# Design review: a minibinder against a CdiA-CT RNase A domain

The target was a bacterial CdiA-CT RNase A domain-containing protein from Pseudomonadota.

Target sequence: MVNKTIVSRFTGDPPLDEGVCRKIAGGPLYPVAEVQALLTGLGAQAVRAWTNKCQRDMQKWSLDTDDLCELLQIALQSGRFRGAEWCVQHPNGPWAACDAYSLVRREWIANARKEMGIGYYIKFAIAKTGKLLLVVSCHPWEDRR

Starting binder sequence: QEPLSRSEVYTKFIRAVRMQRKLERLAARNGGSSEAERREKEVREELFYEEIRRLYELLEKFQ

The predicted pose of the binder on its target:
């Protein structure tokens, strides 16, 4: 008997081990309007850095929860869906089915006195309760094209 | 000696830009408490501007 703890609203069968594909086929797992409603209603309070990976990303790139909230809003408005997959908080779970997006945020570069588009990758799930966004990773990312 | 790759320059550039923004947000929140503290902050900010300028110029050479 397999014991799988799932904390995302999207459910199913997470992989049993590393050799099994974590990808989830199809389009976004979470409707854009529902994610936008959480961000608009609760702002940064809707967002949790759910994994150690996400917390390390935030430290490395000097991002706070307001940044995560804004990056999610941009991703949903003008970003590109990159796929969905099962993610784990720790080696033994719990699991969340996550959507990934890429996006561009215009950021001010003081010494150049201009804005520059910086690409980001962000991965998240809606929590089982439907009231929180669990962020798994968030970091700068470039489209190689 | 080996020159930095574009990816390495880009990573360093973004980290510097993000750190400068973090320091700006912290300064705006606190406003500074003494002239000595404000002078030290100004020196740190100038060093970040110089580093960002150098990295930006290196990054443009890959264009």
């Amino acid at each position: 008997m397999v014991n799988k703890t799932i904390v995302s609203r999207f459910t199913g069968d997470p992989p049993l081990d590393e050799g099994v594909c974590r990808k989830i086929a199809g389009g976004p797992l979470y409707p854009v309007a529902e994610v936008q409603a959480l961000l608009t209603g609760l702002g940064a309070q809707a967002v949790r850095a759910w994994t150690n990976k996400c917390q390390r990303d935030m430290q490395k790139w000097s991002l706070d929860t307001d940044d995560l909230c804004e990056l999610l809003q941009i991703a949903l408005q003008s970003g590109r869906f990159r796929g969905a997959e099962w993610c784990v908080q720790h080696p033994n779970g719990p699991w969340a089915a996550c959507d990934a997006y890429s996006l561009v945020r215009r950021e001010w570069i003081a010494n150049a006195r201009k804005e520059m588009g910086i690409g980001y990758y962000i991965k998240f799930a809606i929590a089982k309760t439907g009231k929180l966004l669990l962020v798994v990773s968030c970091h700068p990312w470039e489209d190689r094209r | 000696q080996e020159p930095l790759s574009r990816s390495e320059v880009y990573t360093k550039f973004i980290r510097a830009v993000r750190m400068q923004r973090k320091l700006e947000r912290l300064a705006a929140r606190n406003g500074g408490s003494s002239e000595a503290e404000r002078r030290e902050k100004e020196v740190r900010e100038e060093l970040f501007y110089e580093e960002i300028r150098r990295l930006y110029e290196l990054l443009e050479k890959f264009q």

All structures and outcomes described here are computed predictions, untested by experiment.

## Helix 1 opposite target W61 and E142

The first design combined R6->Q, R15->N and R18->K in the binder's first helix. In summary, it was a large setback for predicted binding. In the starting binder, R6 formed a salt bridge with target E142, while R15 hydrogen-bonded to the backbone of target K60 and lay against K60 and W61. Binder R18 hydrogen-bonded to the target backbone at W61 and S62 and paired with target D67 and E107. The variant could not be placed reliably on the target, and the damage could not be assigned to any one substitution.

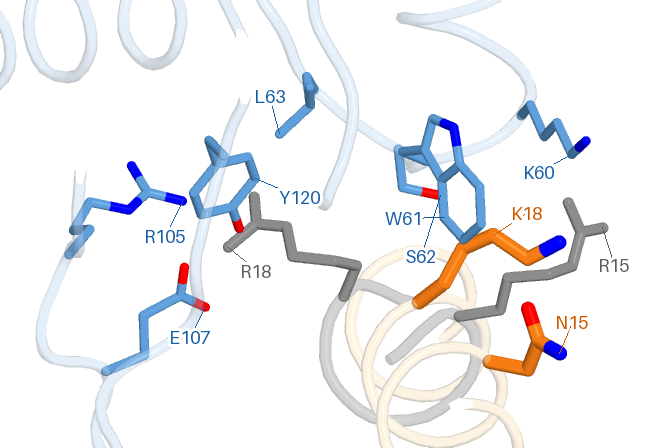
R18->K and R15->N, with old side chains in gray, new ones in orange, and target residues including K60, W61, S62 and E107 in blue. In every panel, a dashed line is a polar contact in that particular model; some don't hold up in repeat predictions, and the text doesn't count them.

According to the prediction, Y10->N made the binder no better or worse at holding the target. The tyrosine had rested on target E142, which the shorter asparagine hardly reached, while binder Y56 gained contact with target M116. The ring at position 10 appeared dispensable, but the starting binder remained the parent sequence.

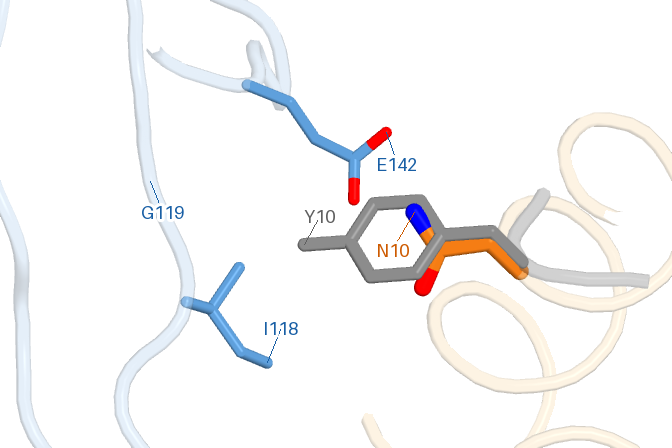
Y10->N with target I118, G119 and E142.

Benchmarked against the parent sequence, the design with I14->L, R15->Q and E24->K ranked far lower for predicted binding. Binder I14 had sat in a hydrophobic patch formed by target W61, I118 and P140, with R15 alongside, whereas E24 only grazed target A110. No dependable bound structure emerged. Positions 14 and 15 were the likelier causes, since they had more contact to lose.

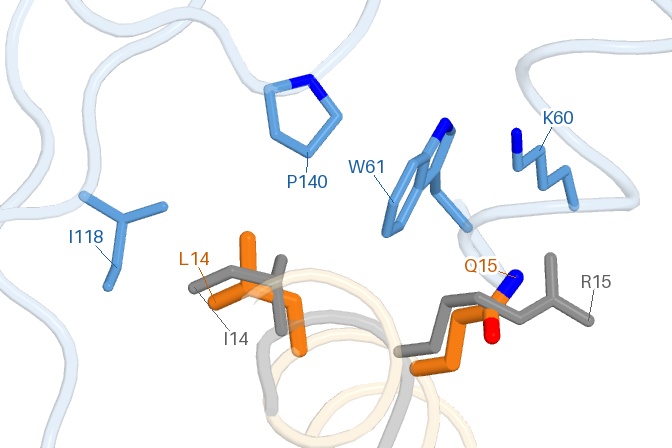
I14->L and R15->Q with target K60, W61, I118 and P140.

For R15->D, V17->Q and Y56->Q together, the computed result was a large setback. In the parent sequence, V17 lay against target I109, and Y56 on helix 2 both touched and hydrogen-bonded to target K114. The variant's position was too uncertain to assign new contacts. All three designs with this problem had replaced R15, which suggested that its hold on target K60 and W61 mattered, although none isolated it.

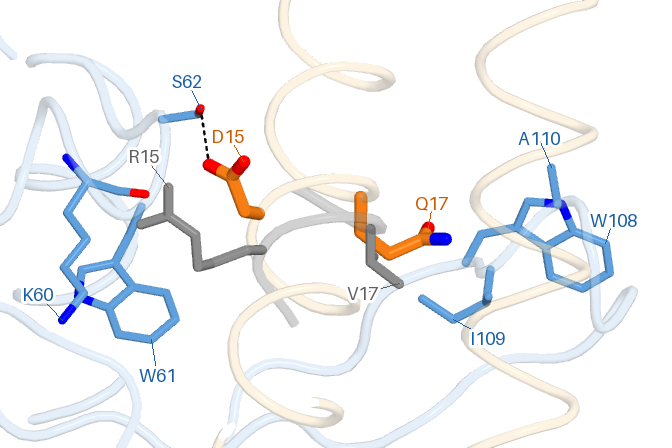
R15->D and V17->Q with target residues including K60, W61 and I109.

## Binder position 18 and its surroundings

With V17->A, R18->L and R25->K, the binder was predicted to hold the target about as well as the parent sequence. Alanine lost most of the contact with target I109, while K25 preserved the salt bridges to target D64 and D67. Leucine at 18 gave up arginine's polar interactions and settled against target W61 and Y120. Binder R21 took over the salt bridges to target D67 and E107, which may have compensated. These substitutions were not carried forward.

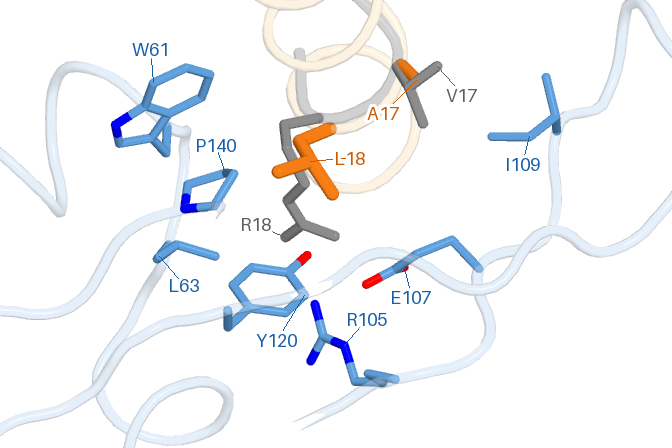
R18->L and V17->A with target residues including W61, E107, I109 and Y120.

Set against the parent sequence, the K22->Y design ranked about equally for modelled binding and was not kept. Lysine had leaned on target S62, and tyrosine made only glancing contact there, so that interaction probably contributed little.

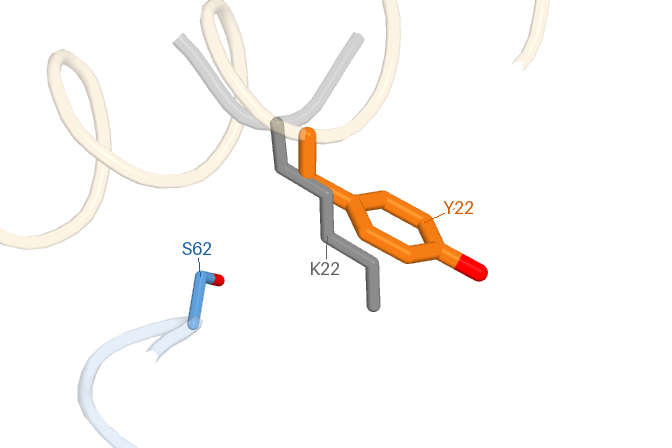
K22->Y with target S62.

The combination of R18->F, R25->K and I52->T amounted to a predicted setback. Phenylalanine lay against target W61, Y120 and P140, and binder R21 gained a salt bridge to target E107. Threonine at 52 kept the contact with target N111. This time, however, K25 lost the bridges to target D64 and D67 and merely brushed S62. The bulky ring may have shifted the helix, but its effect could not be separated from the others.

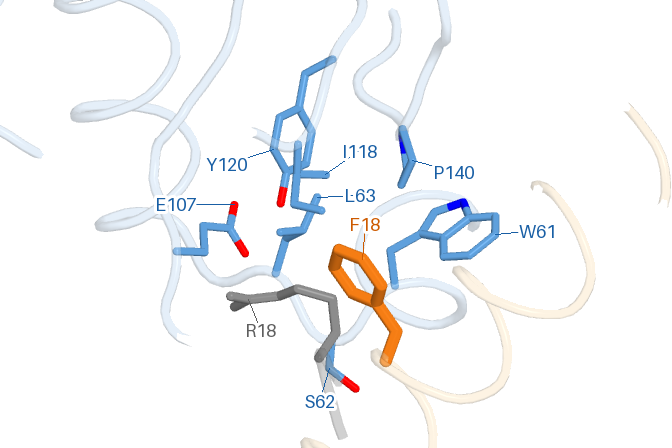
R18->F with target residues including W61, E107, Y120 and P140.

According to the prediction, Y10->K, R18->L and Y49->S made the binder better at holding the target. Lysine at 10 added a salt bridge to target E142, and the small serine at 49 withdrew from target A110 and scarcely met N111. Leucine at 18 stayed against target W61, while binder R21 paired with target D67 and E70, despite approaching the positive target R105. A nonpolar residue on the tryptophan, with a neighbour serving the acids, plausibly suited this surface, though no single substitution could be credited. This design became the parent sequence.

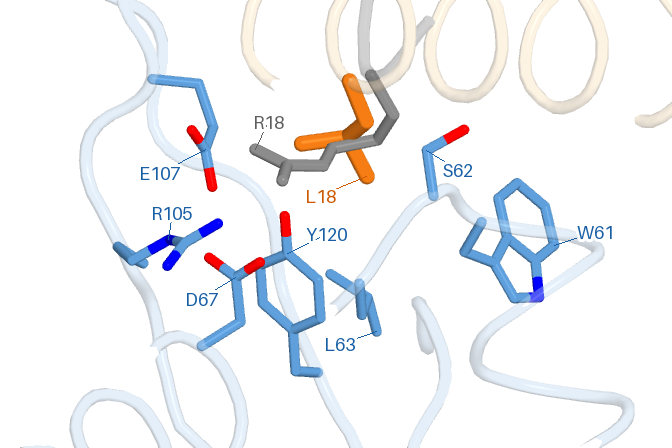
R18->L with target residues including W61, D67, R105 and E107.

## Helix 1 across the acidic and hydrophobic patches

Compared with the new parent sequence, the design carrying R6->W, K10->Y and R25->Y ranked lower for predicted binding. The aromatic residues at 6 and 10 still touched target E142 but could not pair with its charge. Tyrosine at 25 replaced salt bridges to target D64, D66 and D67 with a faint contact at D66, and binder F13 lost target I109. Removing positive charge opposite both acidic regions at once was a likely cause.

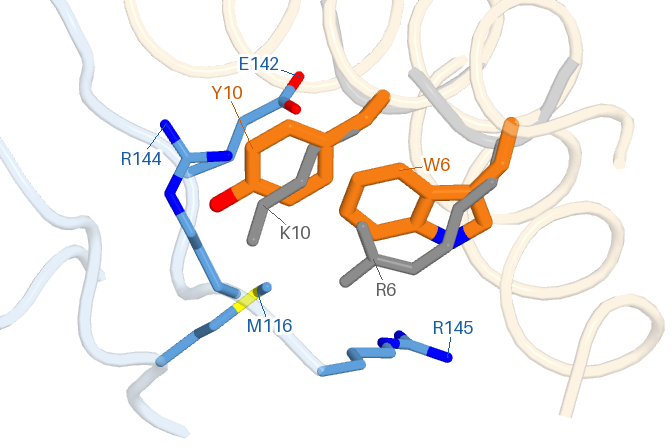
K10->Y and R6->W with target M116, E142, R144 and R145.

The computed verdict on F13->L, I14->T and L18->R was a large setback. Leucine at 13 kept target M116 but lost I109. Threonine at 14 still met target W61, I118 and P140, though it brought a hydroxyl group into that nonpolar patch. The restored R18 recovered its backbone hydrogen bonds and salt bridges, while binder R21 lost its bridges to target D67 and E70. Because the starting binder had accommodated R18, poorer hydrophobic packing at 13 and 14 probably contributed to the drop.

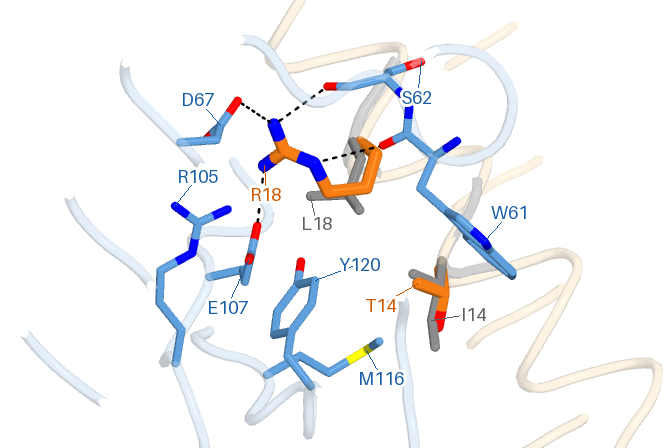
L18->R and I14->T with target residues including W61, S62, D67 and E107.

R25->E was predicted to leave the binder's hold on the target about the same, and it was not adopted. The charge reversal removed salt bridges to target D64, D66 and D67 and put a negative charge near D64. Binder K22, however, formed new bridges to target D64 and D67. The neighbouring lysine apparently covered for the arginine, a reminder that a well-connected residue can still be replaceable.

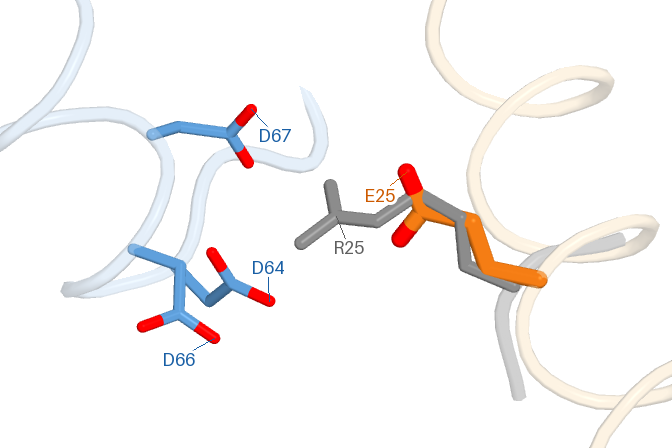
R25->E with target D64, D66 and D67.

Benchmarked against the parent sequence, I14->W ranked about equally for computed binding. Tryptophan kept target W61 and I118 and exchanged P140 for M116 and G117. Elsewhere, binder L18 reached target I118 and binder Y56 reached target A112, while R6 lost its bridge to target E142. Gains and losses may have cancelled, and isoleucine was retained.

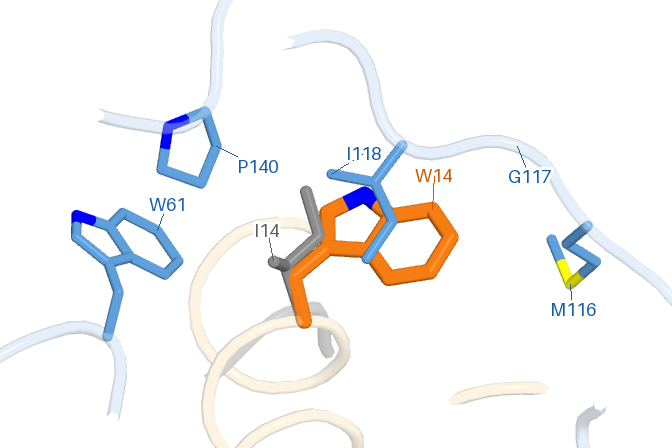
I14->W with target W61, M116, G117, I118 and P140.

## Helix 2 and target N111

For I52->A, the predicted outcome was an improvement. Isoleucine had pressed against target N111, whereas alanine only skimmed target I109. Binder Q20 gained hydrogen bonds to the target backbone at W108 and A110, and R21 came to rest on target R105, although packing was lost between K10 and target E142 and between V17 and target I109. The smaller side chain probably let the helices seat differently around this part of the target, so the benefit came through other residues. This design became the parent sequence.

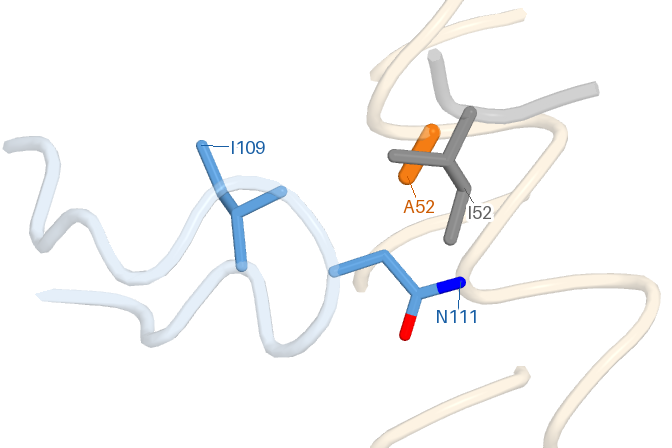
I52->A with target I109 and N111.

According to the prediction, S49->V made the binder worse at holding the target. With alanine now at 52, the serine had hydrogen-bonded to both the backbone and the side chain of target N111. Valine contacted target A110 and N111 but had no hydroxyl to offer. Binder Q20 also lost its backbone hydrogen bonds, and binder E46 its bond to target N111, suggesting that serine supported a wider polar network.

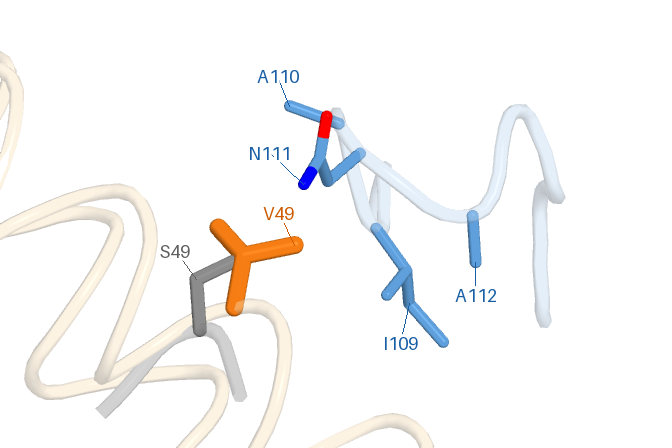
S49->V with target I109, A110, N111 and A112.

Relative to the parent sequence, R53->L ranked lower for modelled binding. Leucine lay against target N111 and A112, as arginine had. Hydrogen bonds from binder Q20 to target A110 and from binder E50 to target N111 disappeared, while Y56 gained one to target K114. The cost therefore seemed to come indirectly, through the surrounding network.

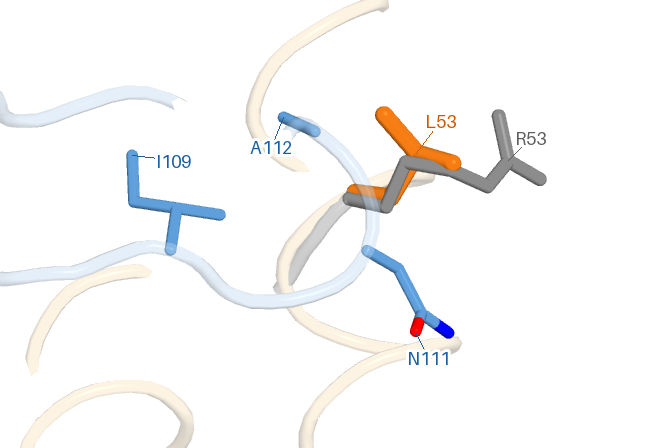
R53->L with target I109, N111 and A112.

## The middle of helix 1

Taken together, L18->S, Q20->V and K22->Q were a predicted setback. Serine traded packing on target W61 for a hydrogen bond to its backbone, and glutamine at 22 bonded to target D67 and the backbone of S62. Valine at 20 made no lasting contact, giving up the bonds to target W108 and A110. Salt bridges from binder R6 to target E142 and from R21 to target D67 also went, as did the bond from S49 to the target N111 backbone. The new polar contacts apparently did not repay these losses.

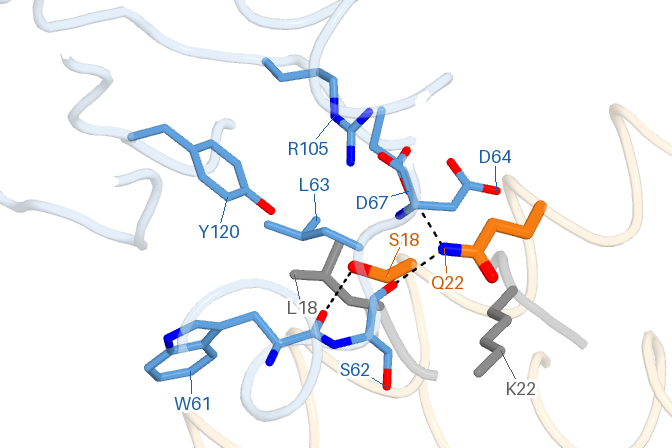
L18->S and K22->Q with target residues including W61, S62, D64 and D67.

I14->F was predicted to weaken the binder's hold on the target. Phenylalanine touched target W61, I118 and P140 just as isoleucine had, binder L18 gained target Y120, and R6 lost its bridge to target E142. Tryptophan at 14 was larger and had lost the same bridge without a net penalty, so neither size nor these contacts explained the result.

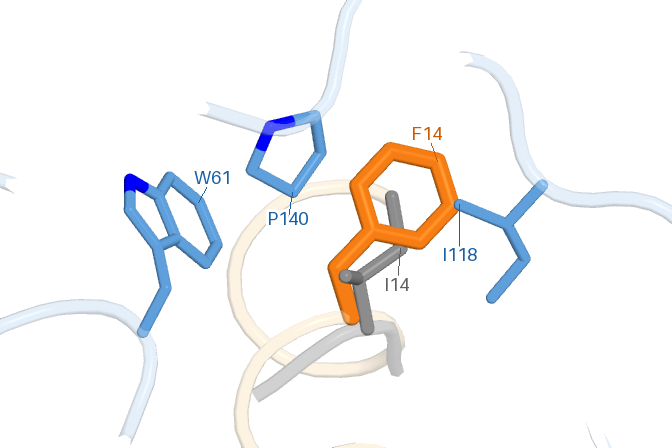
I14->F with target W61, I118 and P140.

## The whole interface

The best design carried Y10->K, R18->L, Y49->S and I52->A. It ranked far above the starting binder for predicted binding, and its interface was modelled with confidence.

Final binder sequence: QEPLSRSEVKTKFIRAVLMQRKLERLAARNGGSSEAERREKEVREELFSEEARRLYELLEKFQ

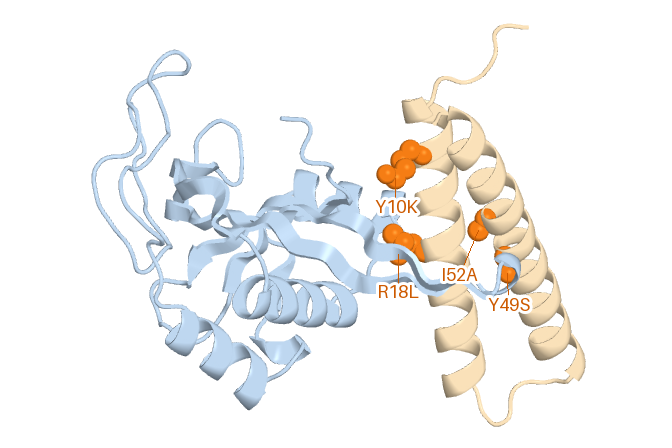
The final complex, with the target in pale blue, the binder in pale orange and side chains that differ from the start as orange spheres.

On helix 1, the predictions favored a hydrophobic centre: binder F13 against target I109 and M116, I14 against target W61, I118 and P140, and L18 against target W61. Beside it, binder R15 and Q20 supplied hydrogen bonds to the target backbone. Positive side chains suited both flanks, with R6 and K10 facing target E142, and R21 and R25 facing the target's acidic stretch from D64 to E70. Support for most of these positions came from combined substitutions. Tested singly, asparagine at 10, tryptophan at 14, tyrosine at 22 and glutamate at 25 were each tolerated.

On helix 2, the predictions favored room and hydrogen-bonding partners for target N111: a small alanine at 52, serine at 49, and E46, E50 and R53 around them, with Y56 resting on target K114 and M116. They argued against valine at 49, leucine at 53 and phenylalanine at 14. With less certainty about individual causes, they also disfavored replacing R15 or Q20, putting small polar residues in the hydrophobic centre, and stripping positive charge from both flanks at once.